Mutating a minibinder against a Rieske domain

The target is a Rieske 2Fe-2S domain-containing protein from Pseudomonadota.

Target sequence: MPEYRTIAKVADVPTNGSKLVVVDGRELLVCNSRDEIHVVENRCSHQDQPLDGGRVRNGYIFCPVHGMRFKLDNGEAIGQLTRVPLCVFDSRVVDGEVQVRLDPPDS

Starting binder: QISEKEYKKLLKKLDEKDIEFFYRILKNFLIDGPKYGVTENDLYEFFAYLVPEDLSPSEIEKLYDRLKYEYIKKNFQ

Computed backbone of the complex, before any changes:
């Protein structure tokens, strides 16, 4: 069973924004929406583009290429441009630190 | 269809970063959006979910049309 590991400080994640981190060669976005932390893959499935630089609003992240939206809580792609959900990682906040659990079976 | 007075009033409700982000998306739409299946309605819905929730549908539509116009006009220079 993978352990939680610290990947960022909450203070370094912009309010209603995101911070790019690299963990074991994976690009992850630590998103802060309405004071909730979500950790997602830095990849929009519409054109395999980075999500980094996208806006974070009201529980969604917006792809900066054509504005594709994904729900941060479950990765659901909104609209008809893609049906491939965003990968959302199991995360928590402990003592001001964002921690994530990366599932090794499918890596 | 929006007066200058109404436009300036609505514009003050927007975060400048959201305007810049919309213009980034609009630029990309004009370059290759339709090639990748992005419609005008997709662009409008993106804008509608980006702006403050207290704007009415009519206000959103007017602001969207005006911001597109301003972007296109500015980039002919």
């Amino acid at each position: 069973m993978p352990e939680y590991r610290t990947i960022a400080k909450v203070a370094d994640v912009p309010t209603n924004g995101s911070k790019l981190v690299v963990v074991d060669g994976r690009e992850l976005l630590v998103c802060n929406s309405r004071d909730e932390i979500h950790v997602v893959e830095n990849r929009c499935s519409h054109q395999d583009q980075p999500l980094d630089g996208g806006r974070v609003r009201n529980g969604y992240i917006f792809c900066p290429v054509h504005g594709m939206r994904f729900k941060l809580d479950n990765g659901e792609a909104i609209g008809q441009l893609t049906r491939v959900p965003l990968c959302v990682f199991d995360s928590r906040v402990v003592d001001g630190e964002v921690q994530v659990r990366l599932d090794p079976p499918d890596s | 269809q929006i007066s200058e007075k109404e436009y300036k009033k609505l514009l003050k409700k927007l975060d400048e970063k959201d305007i810049e982000f919309f213009y980034r998306i609009l630029k990309n739409f004009l370059i290759d959006g339709p090639k990748y299946g992005v419609t005008e309605n997709d662009l409008y819905e993106f804008f509608a979910y980006l702006v403050p929730e207290d704007l009415s549908p009519s206000e959103i539509e007017k602001l969207y049309d005006r911001l597109k116009y301003e972007y296109i006009k500015k980039n002919f220079q």

All structures and binding changes described here came from computational modelling, and none was measured.

1. Phe21→Tyr was predicted to weaken binding. In the starting design, the first incumbent, Phe21 sat on the binder's second helix and rested against target Gly54, Arg55, Phe62 and Pro64. The mutant could not be placed reliably on the target. Tyrosine adds only a hydroxyl, but that group needs room and a hydrogen-bond partner, which these surroundings may not have offered.

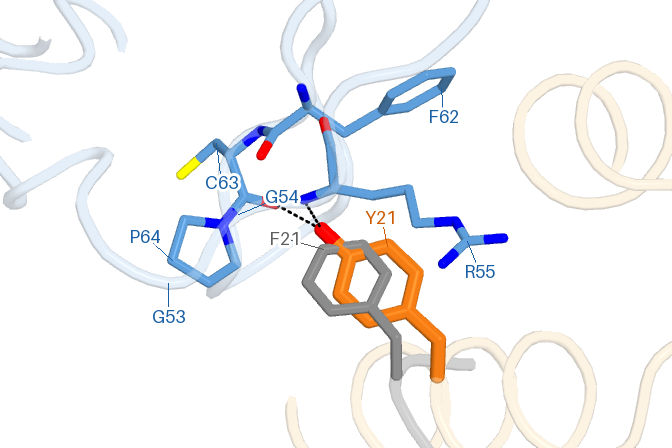
Phe21→Tyr beside target Arg55, Phe62 and Pro64, with the old side chain in gray, the new one in orange and target residues in blue. Only one of the repeated predictions is pictured each time, with dashes for its possible hydrogen bonds; the description keeps to bonds found in a majority of the models.

2. Arg24→Gln with Asp42→Gln left predicted binding essentially unchanged. On the second helix, Arg24 had only grazed target Gly53 and Pro64, whereas Gln24 hydrogen-bonded to the Pro64 backbone. On the third helix, Gln42 lay against target Leu81, which Asp42 had hardly reached. The closer contacts brought no net gain, and the starting design stayed.

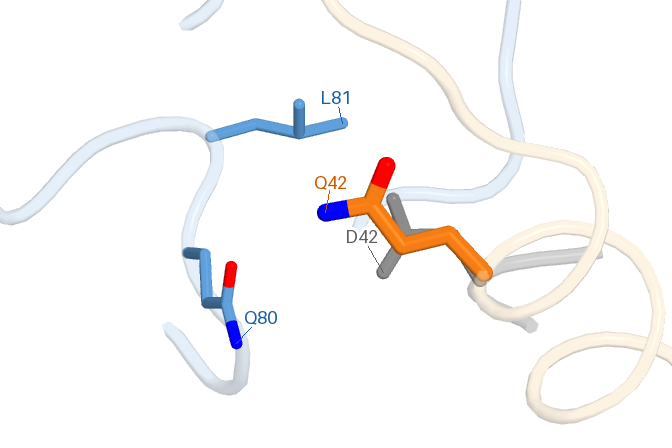
Asp42→Gln near target Gln80 and Leu81.

3. The mutant carrying Asn28→Tyr, Asp42→Ser and Leu50→Asp was predicted to bind worse, and its placement was uncertain. Asn28, on the second helix, had lain against target Val65 and hydrogen-bonded to its backbone. Leu50, on the third, had leaned on target Arg55 and made a backbone hydrogen bond to Arg57, while Asp42 contributed little contact. A bulky ring in place of a small amide, or a charge in place of a hydrophobic chain, could each have been costly, but the effects could not be separated.

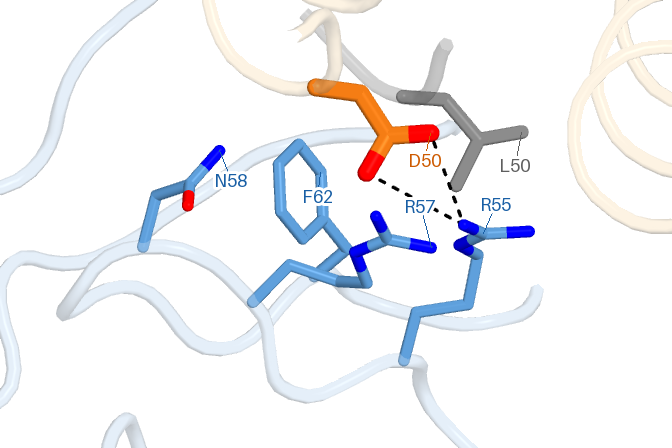
Leu50→Asp among target Arg55, Arg57, Asn58 and Phe62.

4. Phe21→Ile was predicted to diminish binding and gave no dependable model of the complex. Isoleucine is hydrophobic too, but it is shorter and branches close to the backbone. It probably could not reproduce the flat ring's fit against target Arg55, Phe62 and Pro64.

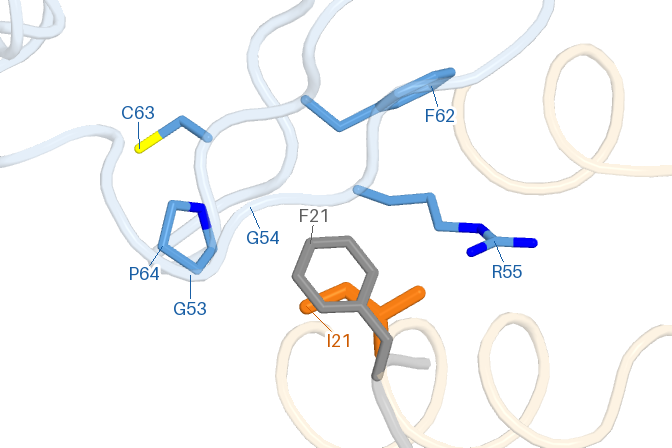
Phe21→Ile against target Arg55, Phe62 and Pro64.

5. Together, Phe21→Trp and Asn28→Gly were predicted to weaken binding, again without a well-defined binding mode. Tryptophan may have been too large for the site beside target Phe62 and Pro64. Glycine removed the side chain that had engaged target Val65, and it also tends to destabilize helices. Either mutation might have been responsible.

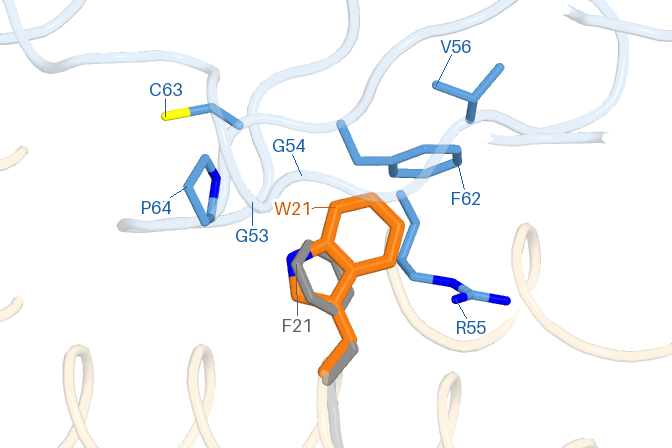
Phe21→Trp near target Arg55, Phe62 and Pro64, with the mutant laid onto the earlier design's pose.

6. Phe29→Tyr made no appreciable difference to predicted binding. This second-helix position lay at the edge of the interface, where both rings merely brushed target His66. The hydroxyl added no interaction with the target, and the starting design remained the incumbent.

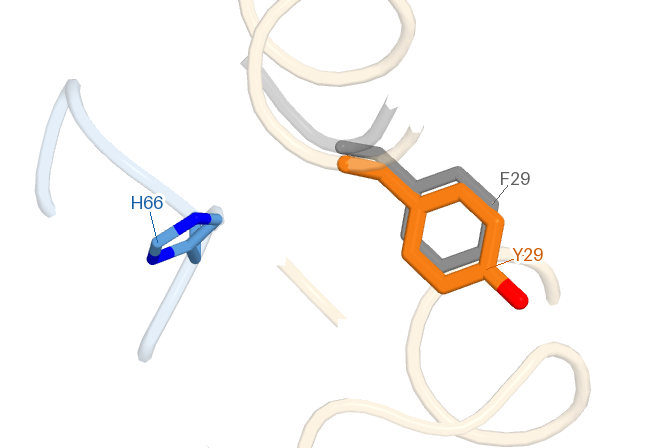
Phe29→Tyr next to target His66.

7. Arg24→Ser with Phe29→Ala was predicted to boost binding, and this mutant became the incumbent. Neither small residue did much directly: Ser24 skimmed target Pro64, and Ala29 skimmed target His66. The gains appeared elsewhere. Binder Asp15 formed a salt bridge with target Arg57, and both the Gly37 backbone and Asp42 hydrogen-bonded to target Gln80, although Leu50 lost its backbone bond to Arg57. Removing bulk may have let the binder settle differently, but this pair alone did not show which mutation mattered.

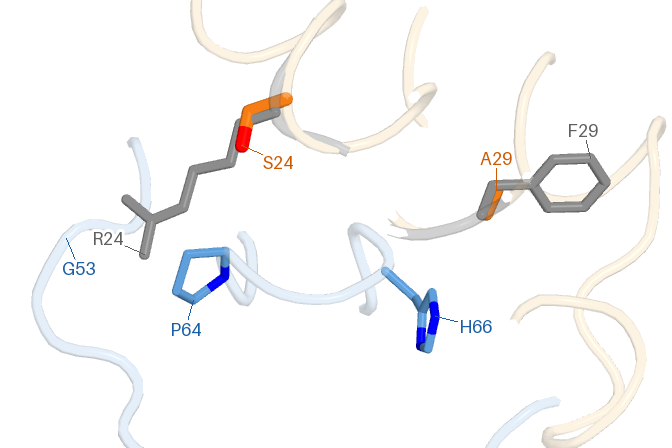
Arg24→Ser and Phe29→Ala with target Gly53, Pro64 and His66.

8. With Asn28→Gln and Ala29→Met, the binder was predicted to bind worse and could not be positioned with confidence. In the incumbent, Asn28 hydrogen-bonded to the backbone of target Pro64 and Val65. Glutamine carries the same amide one carbon farther out and may have overshot those partners, while methionine returned bulk to position 29 near target His66. Their separate costs remained unknown.

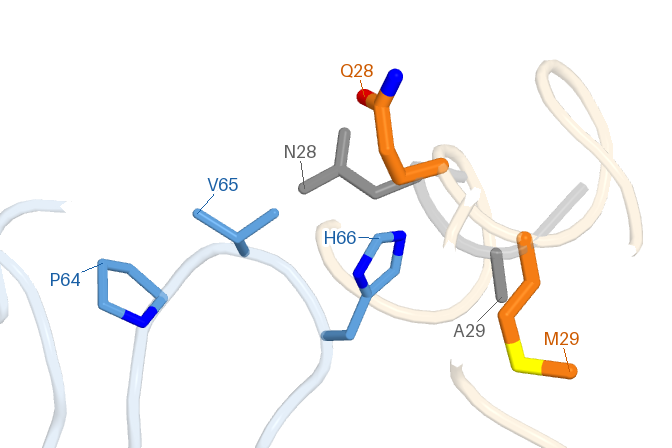
Asn28→Gln and Ala29→Met near target Pro64, Val65 and His66, with the mutant laid onto the earlier design's pose.

9. Combining Phe21→Tyr with Leu50→Ile was predicted to weaken binding sharply. Phe21 and Leu50 had both lain against target Arg55 and Phe62, with Leu50 also reaching Arg57. The mutant had no reliable placement. Adding a hydroxyl to one side chain while shifting the branch of the other may have spoiled their shared fit.

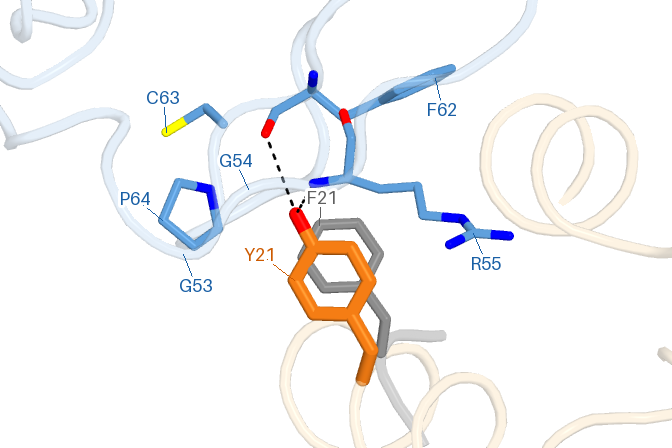
Phe21→Tyr alongside target Arg55, Phe62 and Pro64.

10. Ala29→Phe, a reversion, was predicted to diminish binding. The ring made only glancing contact with target His66, as alanine had, but binder Gly37 and Asp42 lost their hydrogen bonds to target Gln80. Since Ser24 was still present, this isolated a benefit of Ala29, which was kept. The effect seemed indirect, perhaps because a small residue allowed the following loop and helix to approach Gln80.

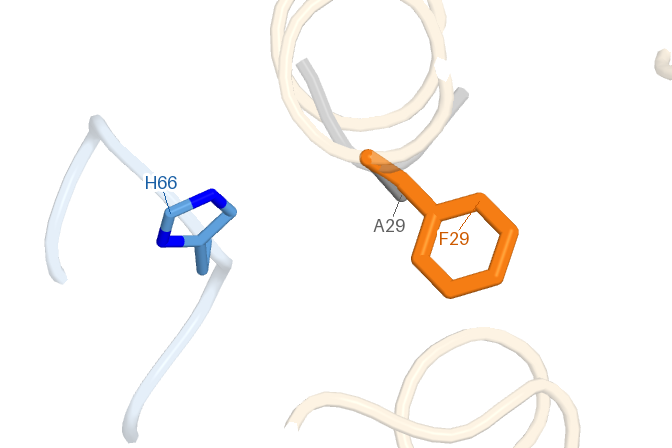
Ala29→Phe next to target His66.

11. Asp42→Tyr was predicted to strengthen binding greatly and gave the new incumbent. Asp42 had hydrogen-bonded to target Gln80 and touched Leu81. Tyrosine gave up Gln80, laid its ring against target His66 and Leu81, and hydrogen-bonded to the backbone of His66 and Met68. In the binder's nearby loop, Tyr36 traded a backbone hydrogen bond to target His46 for packing against it. Tyrosine probably suited position 42 because it could cover nonpolar surface and reach backbone polar groups at the same time.

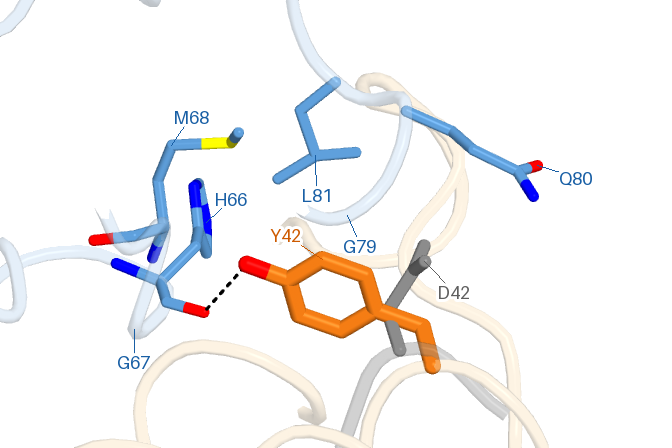
Asp42→Tyr among target His66, Met68, Gln80 and Leu81.

12. Phe21→Tyr with Tyr42→Asp was predicted to bind much worse, and no trustworthy complex emerged. Aspartate lacked the ring and the reach with which Tyr42 had engaged target His66, Met68 and Leu81. That reversal of a large gain could explain much of the drop, although Tyr21 may also have fitted poorly beside target Phe62 and Pro64.

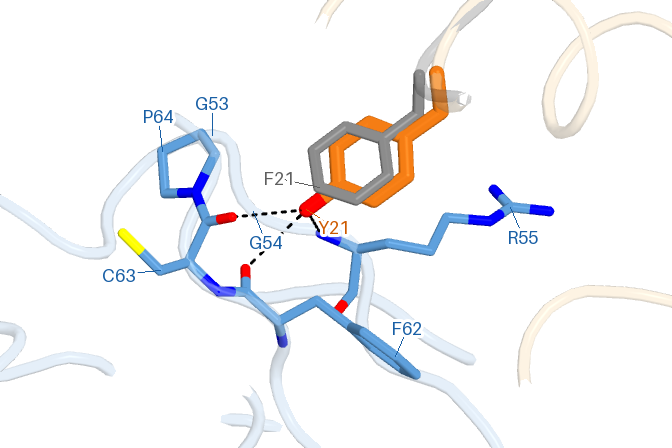
Phe21→Tyr near target Arg55, Phe62 and Pro64.

13. The combination of Phe21→Tyr, Phe46→Met and Tyr49→Leu was predicted to boost binding, and all three were carried into the new incumbent. Tyr21 left target Gly54, kept Arg55, Phe62 and Pro64, and both touched Cys63 and hydrogen-bonded to its backbone. On the third helix, Met46 retained the contacts with target Phe62 and Gly67 and added Arg69. Leu49, like the tyrosine before it, lay against target Tyr60, Phe62 and Arg69 and made a backbone bond to Asn58. Binder Tyr42 gained a hydrogen bond to the target's Gly67 backbone, while Ile25 slipped off Pro64. Tyr21 had previously appeared only in mutants that fared worse, all with Phe46 and Tyr49 and without Tyr42. Slimmer neighbours around target Phe62, or anchoring by Tyr42, may have let its hydroxyl find a partner, but no single mutation could be credited.

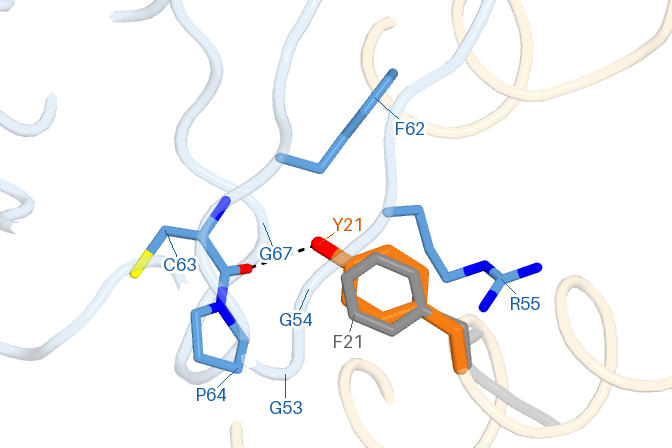
Phe21→Tyr with target Arg55, Phe62, Cys63 and Pro64.

14. Ser24→Arg was predicted neither to strengthen nor to weaken binding appreciably, so Ser24 stayed. Arginine hydrogen-bonded to the backbone of target Gly53 and Pro64, where serine had scarcely touched Pro64. As with glutamine earlier, extra bonding here came without a gain, perhaps because it barely repaid the cost of displacing water and ordering a flexible side chain.

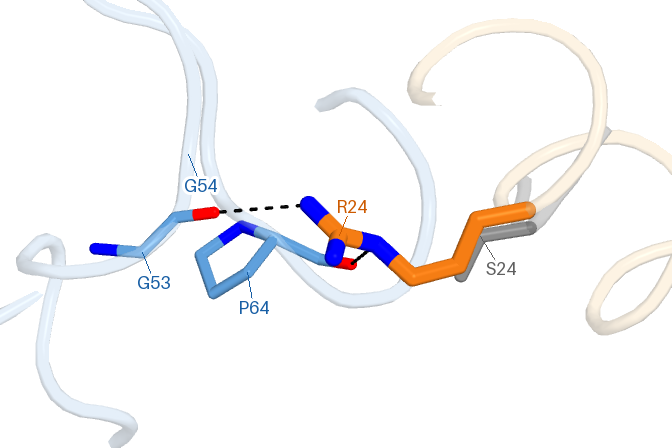
Ser24→Arg near target Gly53, Gly54 and Pro64.

15. Asp18→Glu, Leu49→Glu and Glu53→Ile together were predicted to diminish binding severely. On the second helix, Glu18 preserved the salt bridges to target Arg55 and Arg57. Glu49 formed one with target Arg69, but put a charge beside the rings of Tyr60 and Phe62. In the loop after the third helix, Ile53 forfeited the salt bridge to target Arg34 and nearly lost touch with Asn58. Elsewhere, binder Lys17 came against the like-charged target Arg55, Asp15 and Leu50 lost their hold on Arg57, and Tyr21 left Pro64. The new ion pair evidently did not offset these changes, whichever mutation caused them.

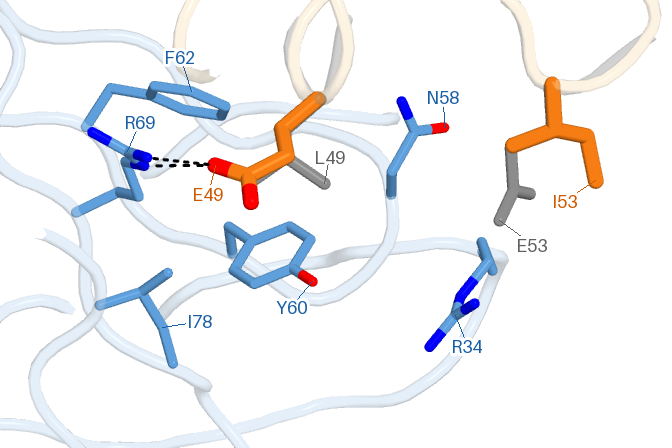
Leu49→Glu and Glu53→Ile with target Arg34, Asn58, Tyr60, Phe62 and Arg69.

16. The mutant with Asp15→Phe, Tyr36→Phe and Tyr42→Phe was predicted to bind far worse. Phe15, in the loop before the second helix, could not keep the salt bridge to target Arg57. Phe36 still lay against target Gln47 and His66, but lost the hydrogen bond to Gln47 and the contact with His46. Phe42 touched target Gly67 and Leu81, but had no hydroxyl for the backbone from His66 to Met68. Several neighbouring contacts also lapsed, though binder Glu45 paired with target Arg69. The result suggested that rings alone could not replace these polar groups, without showing which loss mattered most.

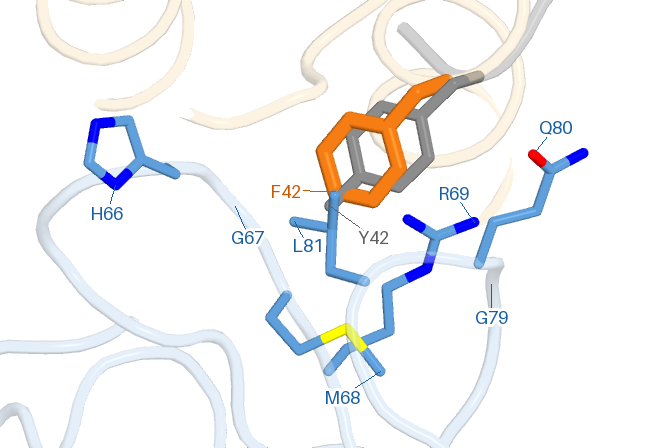
Tyr42→Phe beside target His66, Gly67, Met68 and Leu81.

17. Asp32→Asn, Tyr42→Asp and Met46→Phe were jointly predicted to weaken binding. In the loop between the second and third helices, Asp32 had hydrogen-bonded to target His66, whereas neutral Asn32 made no lasting contact. Asp42 formed a salt bridge with target Arg69 and touched Gln80, but gave up the tyrosine's backbone bonds and packing. Phe46 met the same target residues as methionine had, while binder Tyr21 stopped packing against Cys63 and Ile25 left Val65. Losing Tyr42 was a likely contributor, given its earlier effect alone, and the incumbent stood.

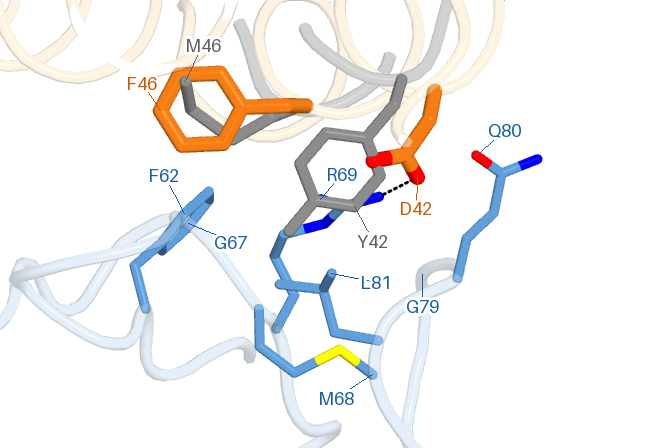
Tyr42→Asp and Met46→Phe near target Phe62, Gly67, Arg69 and Gln80.

The best design was mutant 13, which carried Phe21→Tyr, Arg24→Ser, Phe29→Ala, Asp42→Tyr, Phe46→Met and Tyr49→Leu. It was predicted to bind far better than the starting design, with a confidently modelled interface.

Final binder: QISEKEYKKLLKKLDEKDIEYFYSILKNALIDGPKYGVTENYLYEMFALLVPEDLSPSEIEKLYDRLKYEYIKKNFQ

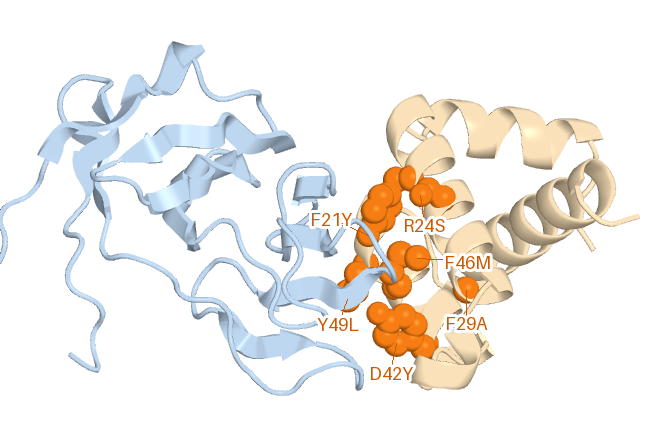
The final complex, with the target in pale blue, the binder in pale orange and side chains that differ from the start as orange spheres.

The predictions favored a binder that covered the target from Phe62 to Arg69 and hydrogen-bonded to the backbone along that stretch. The clearest preference was for tyrosine at binder position 42, with its ring against target His66 and Leu81 and its hydroxyl within reach of the backbone. Around target Phe62, they favored an aromatic residue at binder position 21 and hydrophobic residues at 46, 49 and 50. Tyr21 succeeded only alongside Tyr42, Met46 and Leu49, and phenylalanine was the safer choice otherwise. Binder Ile25 and Val38 completed the nonpolar cover. Position 29 did better with alanine than with a ring, while position 24 tolerated short and long polar side chains.

Around this core, the favored design kept binder Asn28 for the target's Val65 backbone, Asp32 for His66 and Tyr36 for Gln47, with acidic residues at 15, 18 and 53 facing target Arg57, Arg55 and Arg34. These were changed only in combinations, so their individual worth was less certain. The predictions argued against isoleucine at 21 and against removing Tyr42, and more tentatively against tryptophan at 21, replacing Asn28, putting a charge at 49 or 50, or giving up the outer salt bridges.